# Side-chain swaps in a minibinder against YheU

A tryptophan on a strand is the landmark of this site on UPF0270 protein YheU from Salmonella arizonae. The site also includes acidic side chains, a helical stretch and the largely nonpolar N-terminus. A 90-residue minibinder meets it with two helices.

Target sequence: MIVPWQGLSPDTLDNLIESFVLREGTDYGEHERSLEQKVADVKRQLQSGEAVLVWSELHETVNIMPKKQFRD

Starting binder: SREEEELRKTLRLLVRIADTLLRLAARILAAKIGEREKRWRKHIARIDITLIIEIMQEYLKMGENPVVKEFREAFLDRIARLRAAKAALQ

Predicted starting complex, target first:
């Protein structure tokens, strides 16, 4: 289920994005971008519509997914 | 109307998500897991709880909408219980 993000407080949205980035934290030793840079990238993708917030019933949490992966 | 049916579907789903998070909070608190894992699960759950509260409150602003009126008591009940669960996960 797609969850609307536009009504969220900035702090809540930032905390959600940060938790997602940390959960997705990769073990690639070549990741040189800061947490702030990764958060900014995800936030930009949400603002552009390239990503959406999705409630995952399987995982019982909110995820961020590319819109193309989540069909209409 | 179709718009009212889609809204009702969304509001029912938010209630279901709230109930899932309340059960999840109880499971986290009772879990026999390591402290680091428990803190991480608490952190994620608190963020999800805050998100759902904010979404539910946003819908309550449409207080004159008949569908929103239908769900008002259920939303207020879940918001109160979610706030208590969030505090318990601290």

Every structure and binding outcome here is computed, and none is measured in an assay. Each design is built on the best one so far, called the reference, and compared with it. The starting binder is the first reference.

1. The swap D48→S changes a helix 2 aspartate that rests against target T61 and hydrogen-bonds to it. With serine in place, predicted binding falls sharply, and the reference stands. The model finds no reliable placement for the binder, so new contacts cannot be read. Serine may be too small to supply both the bond and the packing.

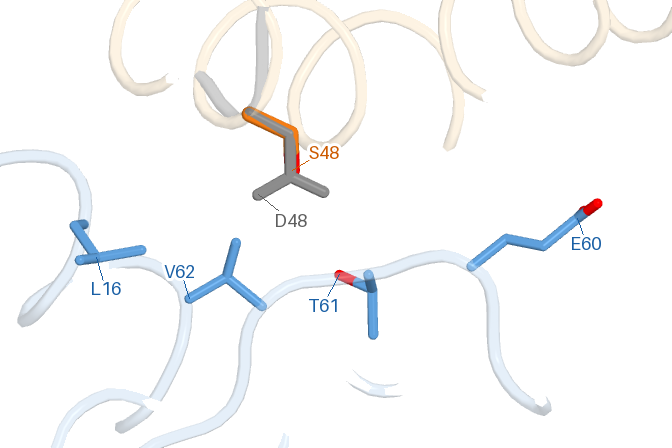
D48→S near target L16, E60, T61 and V62, with the old side chain gray, the new one orange and target residues blue. Here and below, any dashes link polar atoms that lie close in one sampled model; the text goes by what most predictions agree on, which may be fewer bonds.

2. This design pairs L51→V with I52→W on helix 2. Binder L51 touches target L8, L16 and V62, while I52 has no steady partner. Should both be adopted, the target is expected to be held far more tightly, so this becomes the reference. V51 keeps only target L8, but W52 reaches target M1, V3, W55 and V62. An aromatic ring covering this nonpolar patch plausibly helps, although neither swap is tested alone.

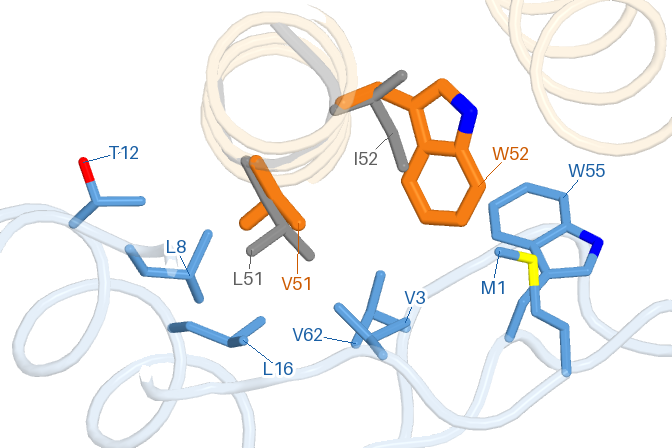
L51→V and I52→W among target M1, V3, L8, L16, W55 and V62.

3. Also on helix 2 come T50→H and E54→M. Binder T50 grazes target T12, while E54 leans on T12 and hydrogen-bonds to it and to the side chain and backbone of target S9. Modelled binding after these swaps is far weaker, and neither is kept. H50 brushes target N15, M54 retains only the packing, and the binder shifts, losing its R16 salt bridge to target E57. Methionine's inability to replace those hydrogen bonds is a likely contributor.

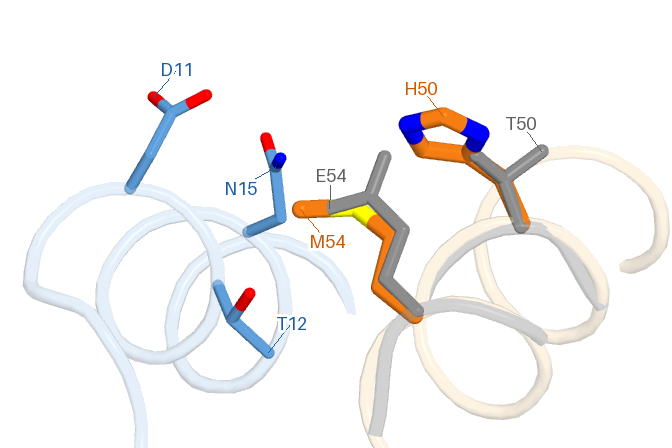
T50→H and E54→M near target D11, T12 and N15, with the old binder laid onto the new pose.

4. The swaps I17→Y and I47→W enlarge a residue on each helix. Binder I17 contacts target W55, and I47 contacts target N15 and L16. Following both, the binder is predicted to bind much less tightly, so the isoleucines stay. No trustworthy pose emerges. Crowding is plausible, but either ring could be responsible.

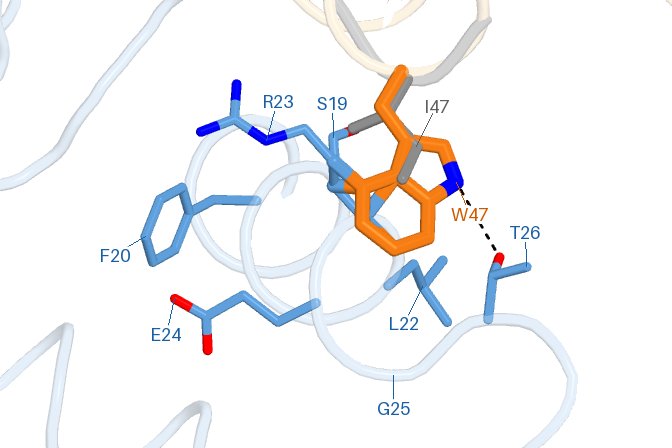
I47→W near target S19, L22 and R23, with the old binder overlaid on the new pose.

5. On helix 1, T10→W accompanies L14→F. Binder T10 skims target M1, and L14 lies against it. In the model, this binder binds far more weakly, and the reference is unchanged. W10 meets target P4, F14 scarcely reaches target V3, and the binder moves, parting its R16 from target E57 and its L21 from target W55. Added bulk near the target's N-terminus may displace the helix, at a cost that new contacts elsewhere do not repay.

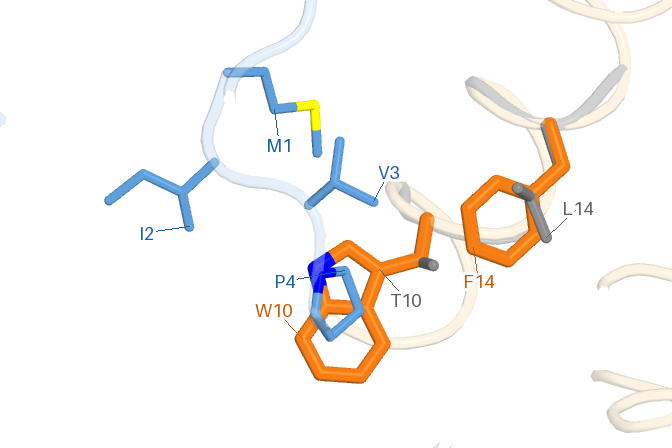
T10→W and L14→F beside target M1, V3 and P4, with the old binder superimposed on the new pose.

6. The swap W52→F alters the helix 2 ring that touches target M1, V3, W55 and V62. This variant is predicted to bind more tightly than the reference and replaces it. F52 keeps all those partners except M1. The smaller, wholly nonpolar ring may fit the patch more comfortably, a reminder that touching more residues need not be better.

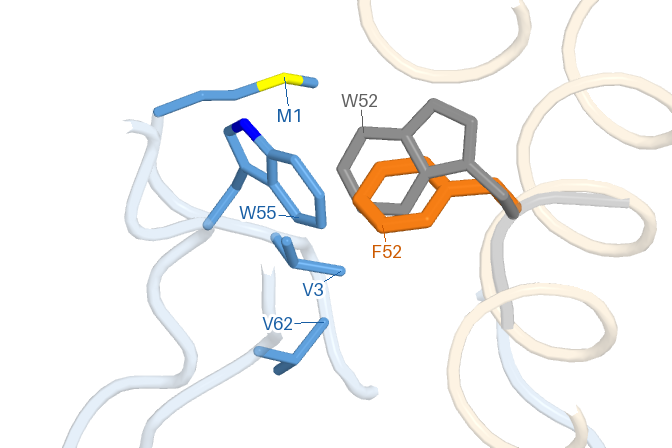
W52→F among target M1, V3, W55 and V62.

7. The swap R16→K changes the helix 1 residue that forms a salt bridge with target E57. With lysine in place, computed binding stays about level, and R16 remains. K16 makes the same bridge, suggesting that either positive side chain serves.

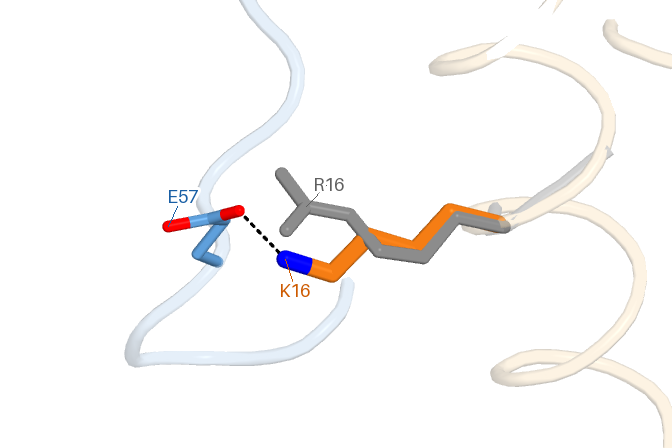
R16→K beside target E57.

8. This design combines L24→K on helix 1 with I55→L on helix 2. Binder L24 just reaches target E60, while I55 contacts target V3, P4, G7 and L8. Should these be adopted, the target is expected to be held about equally tightly, so the reference stands. K24 hydrogen-bonds to the backbone of target E60, and L55 keeps target P4 and L8. The added bond and reduced packing may offset each other, or both may matter little.

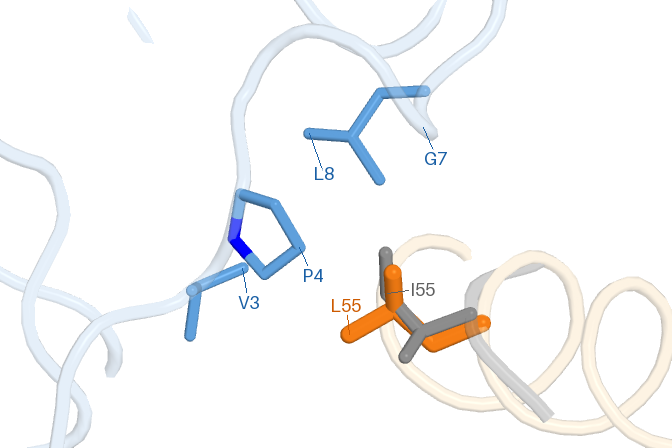
I55→L near target V3, P4, G7 and L8.

9. Next, F52→W joins I55→L. Binder F52 touches target V3, W55 and V62, and I55 lies along target V3, P4, G7 and L8. Predicted binding after the pair is essentially the same, and neither is carried forward. W52 trades target V62 for M1, while L55 keeps only target P4. Tryptophan alone ranks below phenylalanine in design 6, so its effect may depend on its neighbours. The contacts do not explain the tie.

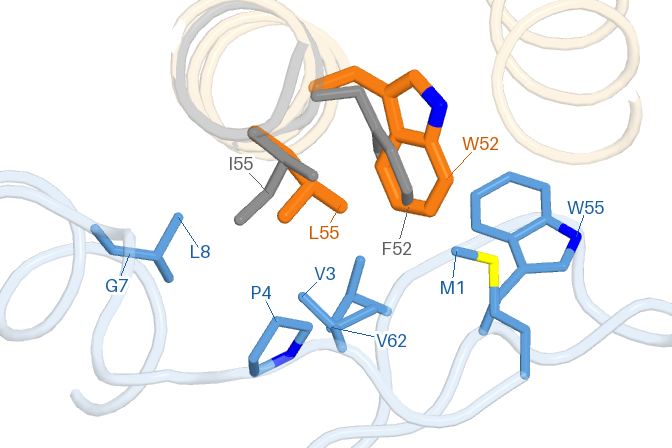
F52→W and I55→L among target M1, V3, P4, W55 and V62.

10. The swap I17→F changes a helix 1 residue resting on target W55. Following it, the binder is expected to bind less tightly, so I17 stays. F17 reaches target M1, W55 and E57, but binder T20 loses target W55 and E60, and binder D48 loses a hydrogen bond to the backbone of target V62. The ring seems to gain its contacts by disturbing others.

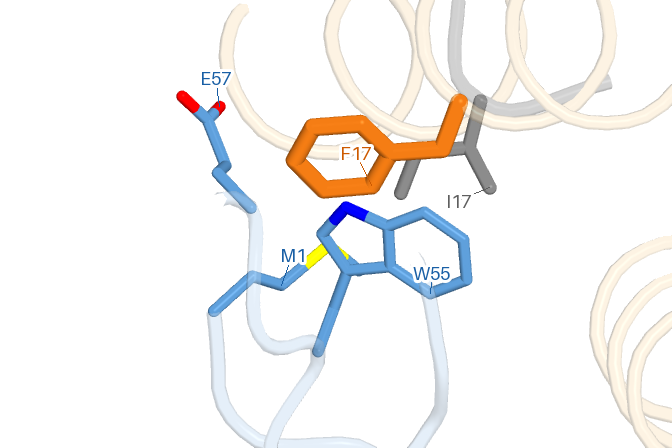
I17→F beside target M1, W55 and E57.

11. This design makes L13→E and L14→I on helix 1 and E58→N on helix 2. Binder L13 touches target M1, L14 now has no steady contact, and E58 rests on target G7. In the model, this binder binds slightly more strongly and becomes the reference. E13 and I14 both contact target M1, and N58 hydrogen-bonds to the backbone of target G7. Binder F52 gains target M1 but loses V3 and V62. The new bond and packing may outweigh repulsion between binder E13 and target E57, though no single swap can take the credit.

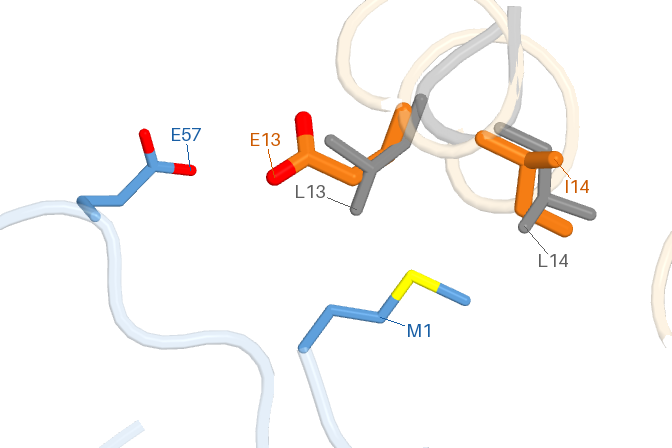
L13→E and L14→I near target M1 and E57.

12. Here D48→T accompanies E64→D. Binder D48 touches target T61 and V62, hydrogen-bonding to the former and to the latter's backbone, while E64 sits in a binder loop without a steady partner. With both swaps in place, predicted binding holds roughly level, and the reference stays. T48 keeps the bond and packing with target T61, and D64 remains unengaged. A negative charge at 48 thus appears dispensable here, and threonine's methyl group may supply packing that serine lacks.

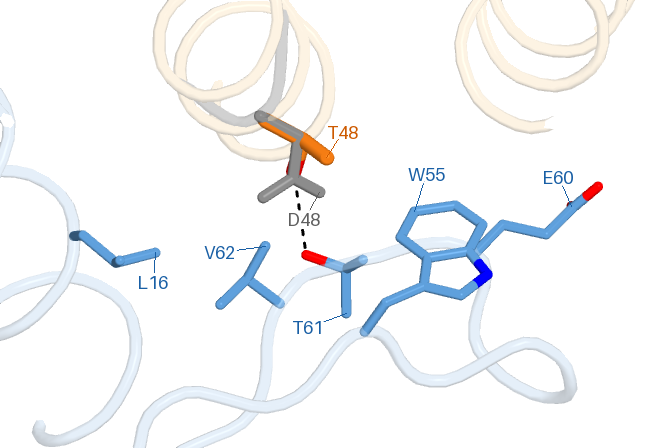
D48→T near target W55, E60, T61 and V62.

13. The swap I17→V trims a side chain now touching target M1 and W55. Should it be adopted, the target is expected to be held about as tightly, so I17 is retained. V17 loses M1 but keeps W55. A compact, branched nonpolar group against the target's tryptophan appears sufficient.

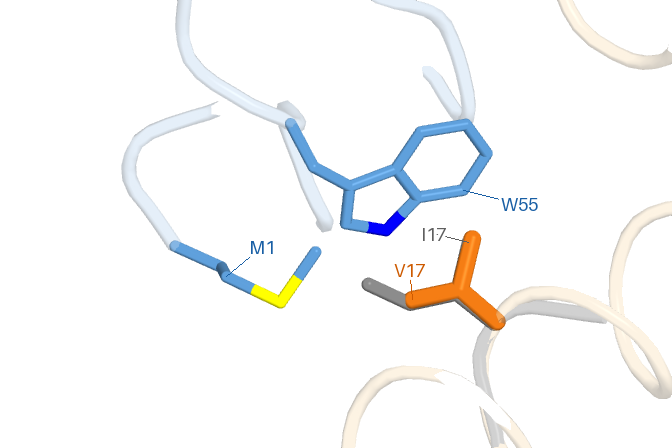
I17→V beside target M1 and W55.

14. This design combines E13→D, I55→L and Q57→E. Binder E13 touches target M1 near target E57, I55 touches target V3, and binder Q57, on helix 2, has no steady partner. Computed binding afterward is about the same, and none is kept. D13 only grazes target M1, L55 moves to target P4, and the new glutamate stays unengaged. Reduced repulsion at position 13 may balance the lost packing.

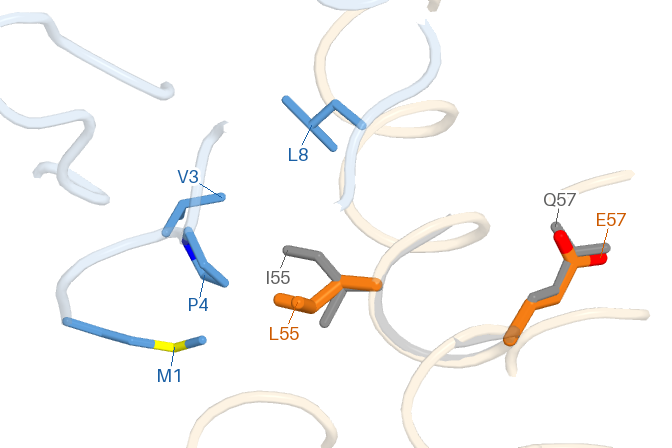
I55→L and Q57→E with target M1, V3, P4 and L8.

15. On helix 1, I17→D comes with T20→F. Binder I17 contacts target M1 and W55, and T20 contacts target W55 and E60. Following these swaps, the binder is predicted to bind less tightly, and both are dropped. D17 still touches target W55 but brings negative charge near target E57, while F20 spreads over target W55, E57 and E60. The binder's R16 salt bridge and D48 bond to the target backbone disappear. Repulsion, crowding or both could be the cause.

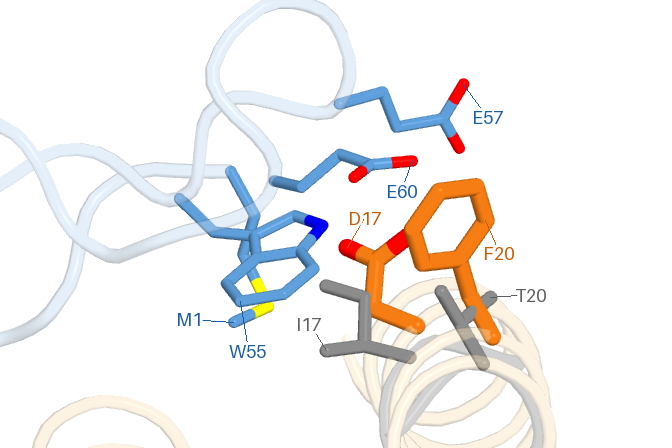
I17→D and T20→F among target M1, W55, E57 and E60.

16. On helix 2, W40→R is paired with R41→K. Binder W40 lies against target R23, while R41 has no lasting contact. This variant is predicted to bind about as tightly as the reference, which stands. Neither new residue steadily engages the target, suggesting that the tryptophan's contact contributes little.

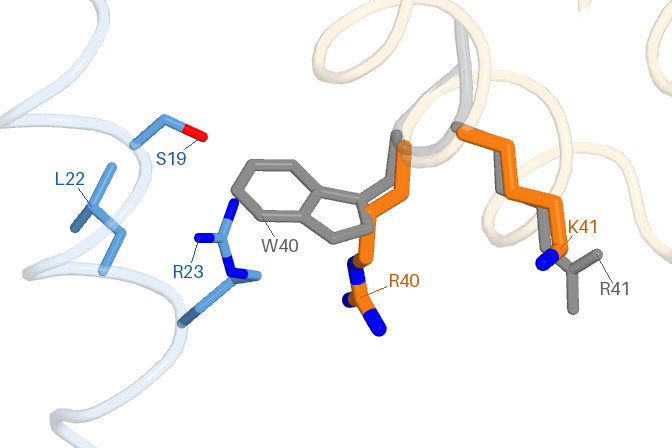
W40→R and R41→K near target S19, L22 and R23.

17. The swaps E13→D and T20→A shorten two helix 1 residues. Binder E13 touches target M1, and T20 touches target W55 and E60. With both in place, modelled binding stays about level, and the reference is retained. D13 and A20 only brush those partners, so close packing at these positions seems optional.

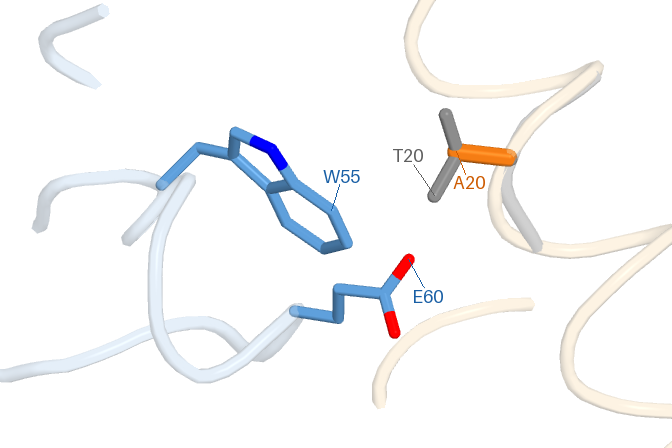
T20→A beside target W55 and E60.

The best overall is design 11, which carries L13→E, L14→I, L51→V, I52→F and E58→N relative to the start. It is predicted to bind far more tightly than the starting binder, with a confidently modelled interface.

Final binder: SREEEELRKTLREIVRIADTLLRLAARILAAKIGEREKRWRKHIARIDITVFIEIMQNYLKMGENPVVKEFREAFLDRIARLRAAKAALQ

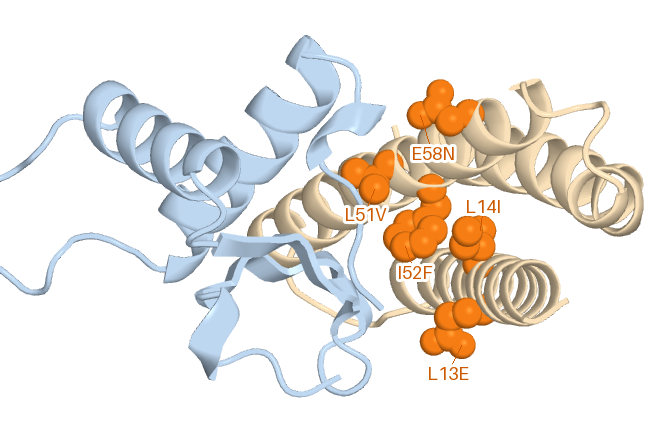
The final complex, with the target pale blue, the binder pale orange and side chains that differ from the start as orange spheres.

The predictions favor an aromatic residue at binder position 52, against target W55 and the nonpolar N-terminus. Phenylalanine does best in the direct comparison, with valine beside it at 51. They also favor a compact nonpolar residue at binder 17, either isoleucine or valine, which shares target W55 with binder L21.

Around this core, the favored designs keep polar partners: aspartate or threonine at 48 for target T61, glutamate at 54 for target S9 and T12, and arginine or lysine at 16 for target E57. Binder R27 bridges to target E60 but is never varied, and N58 bonds to target G7 as part of a small shared gain. Binder positions 13, 24, 40 and 55 appear tolerant of the swaps tried.

The predictions disfavor serine at binder 48 and phenylalanine at 17. From paired swaps, where blame is less certain, they also warn against large rings at 10, 14, 20 and 47, tyrosine or aspartate at 17, and giving up the hydrogen bonds at 54.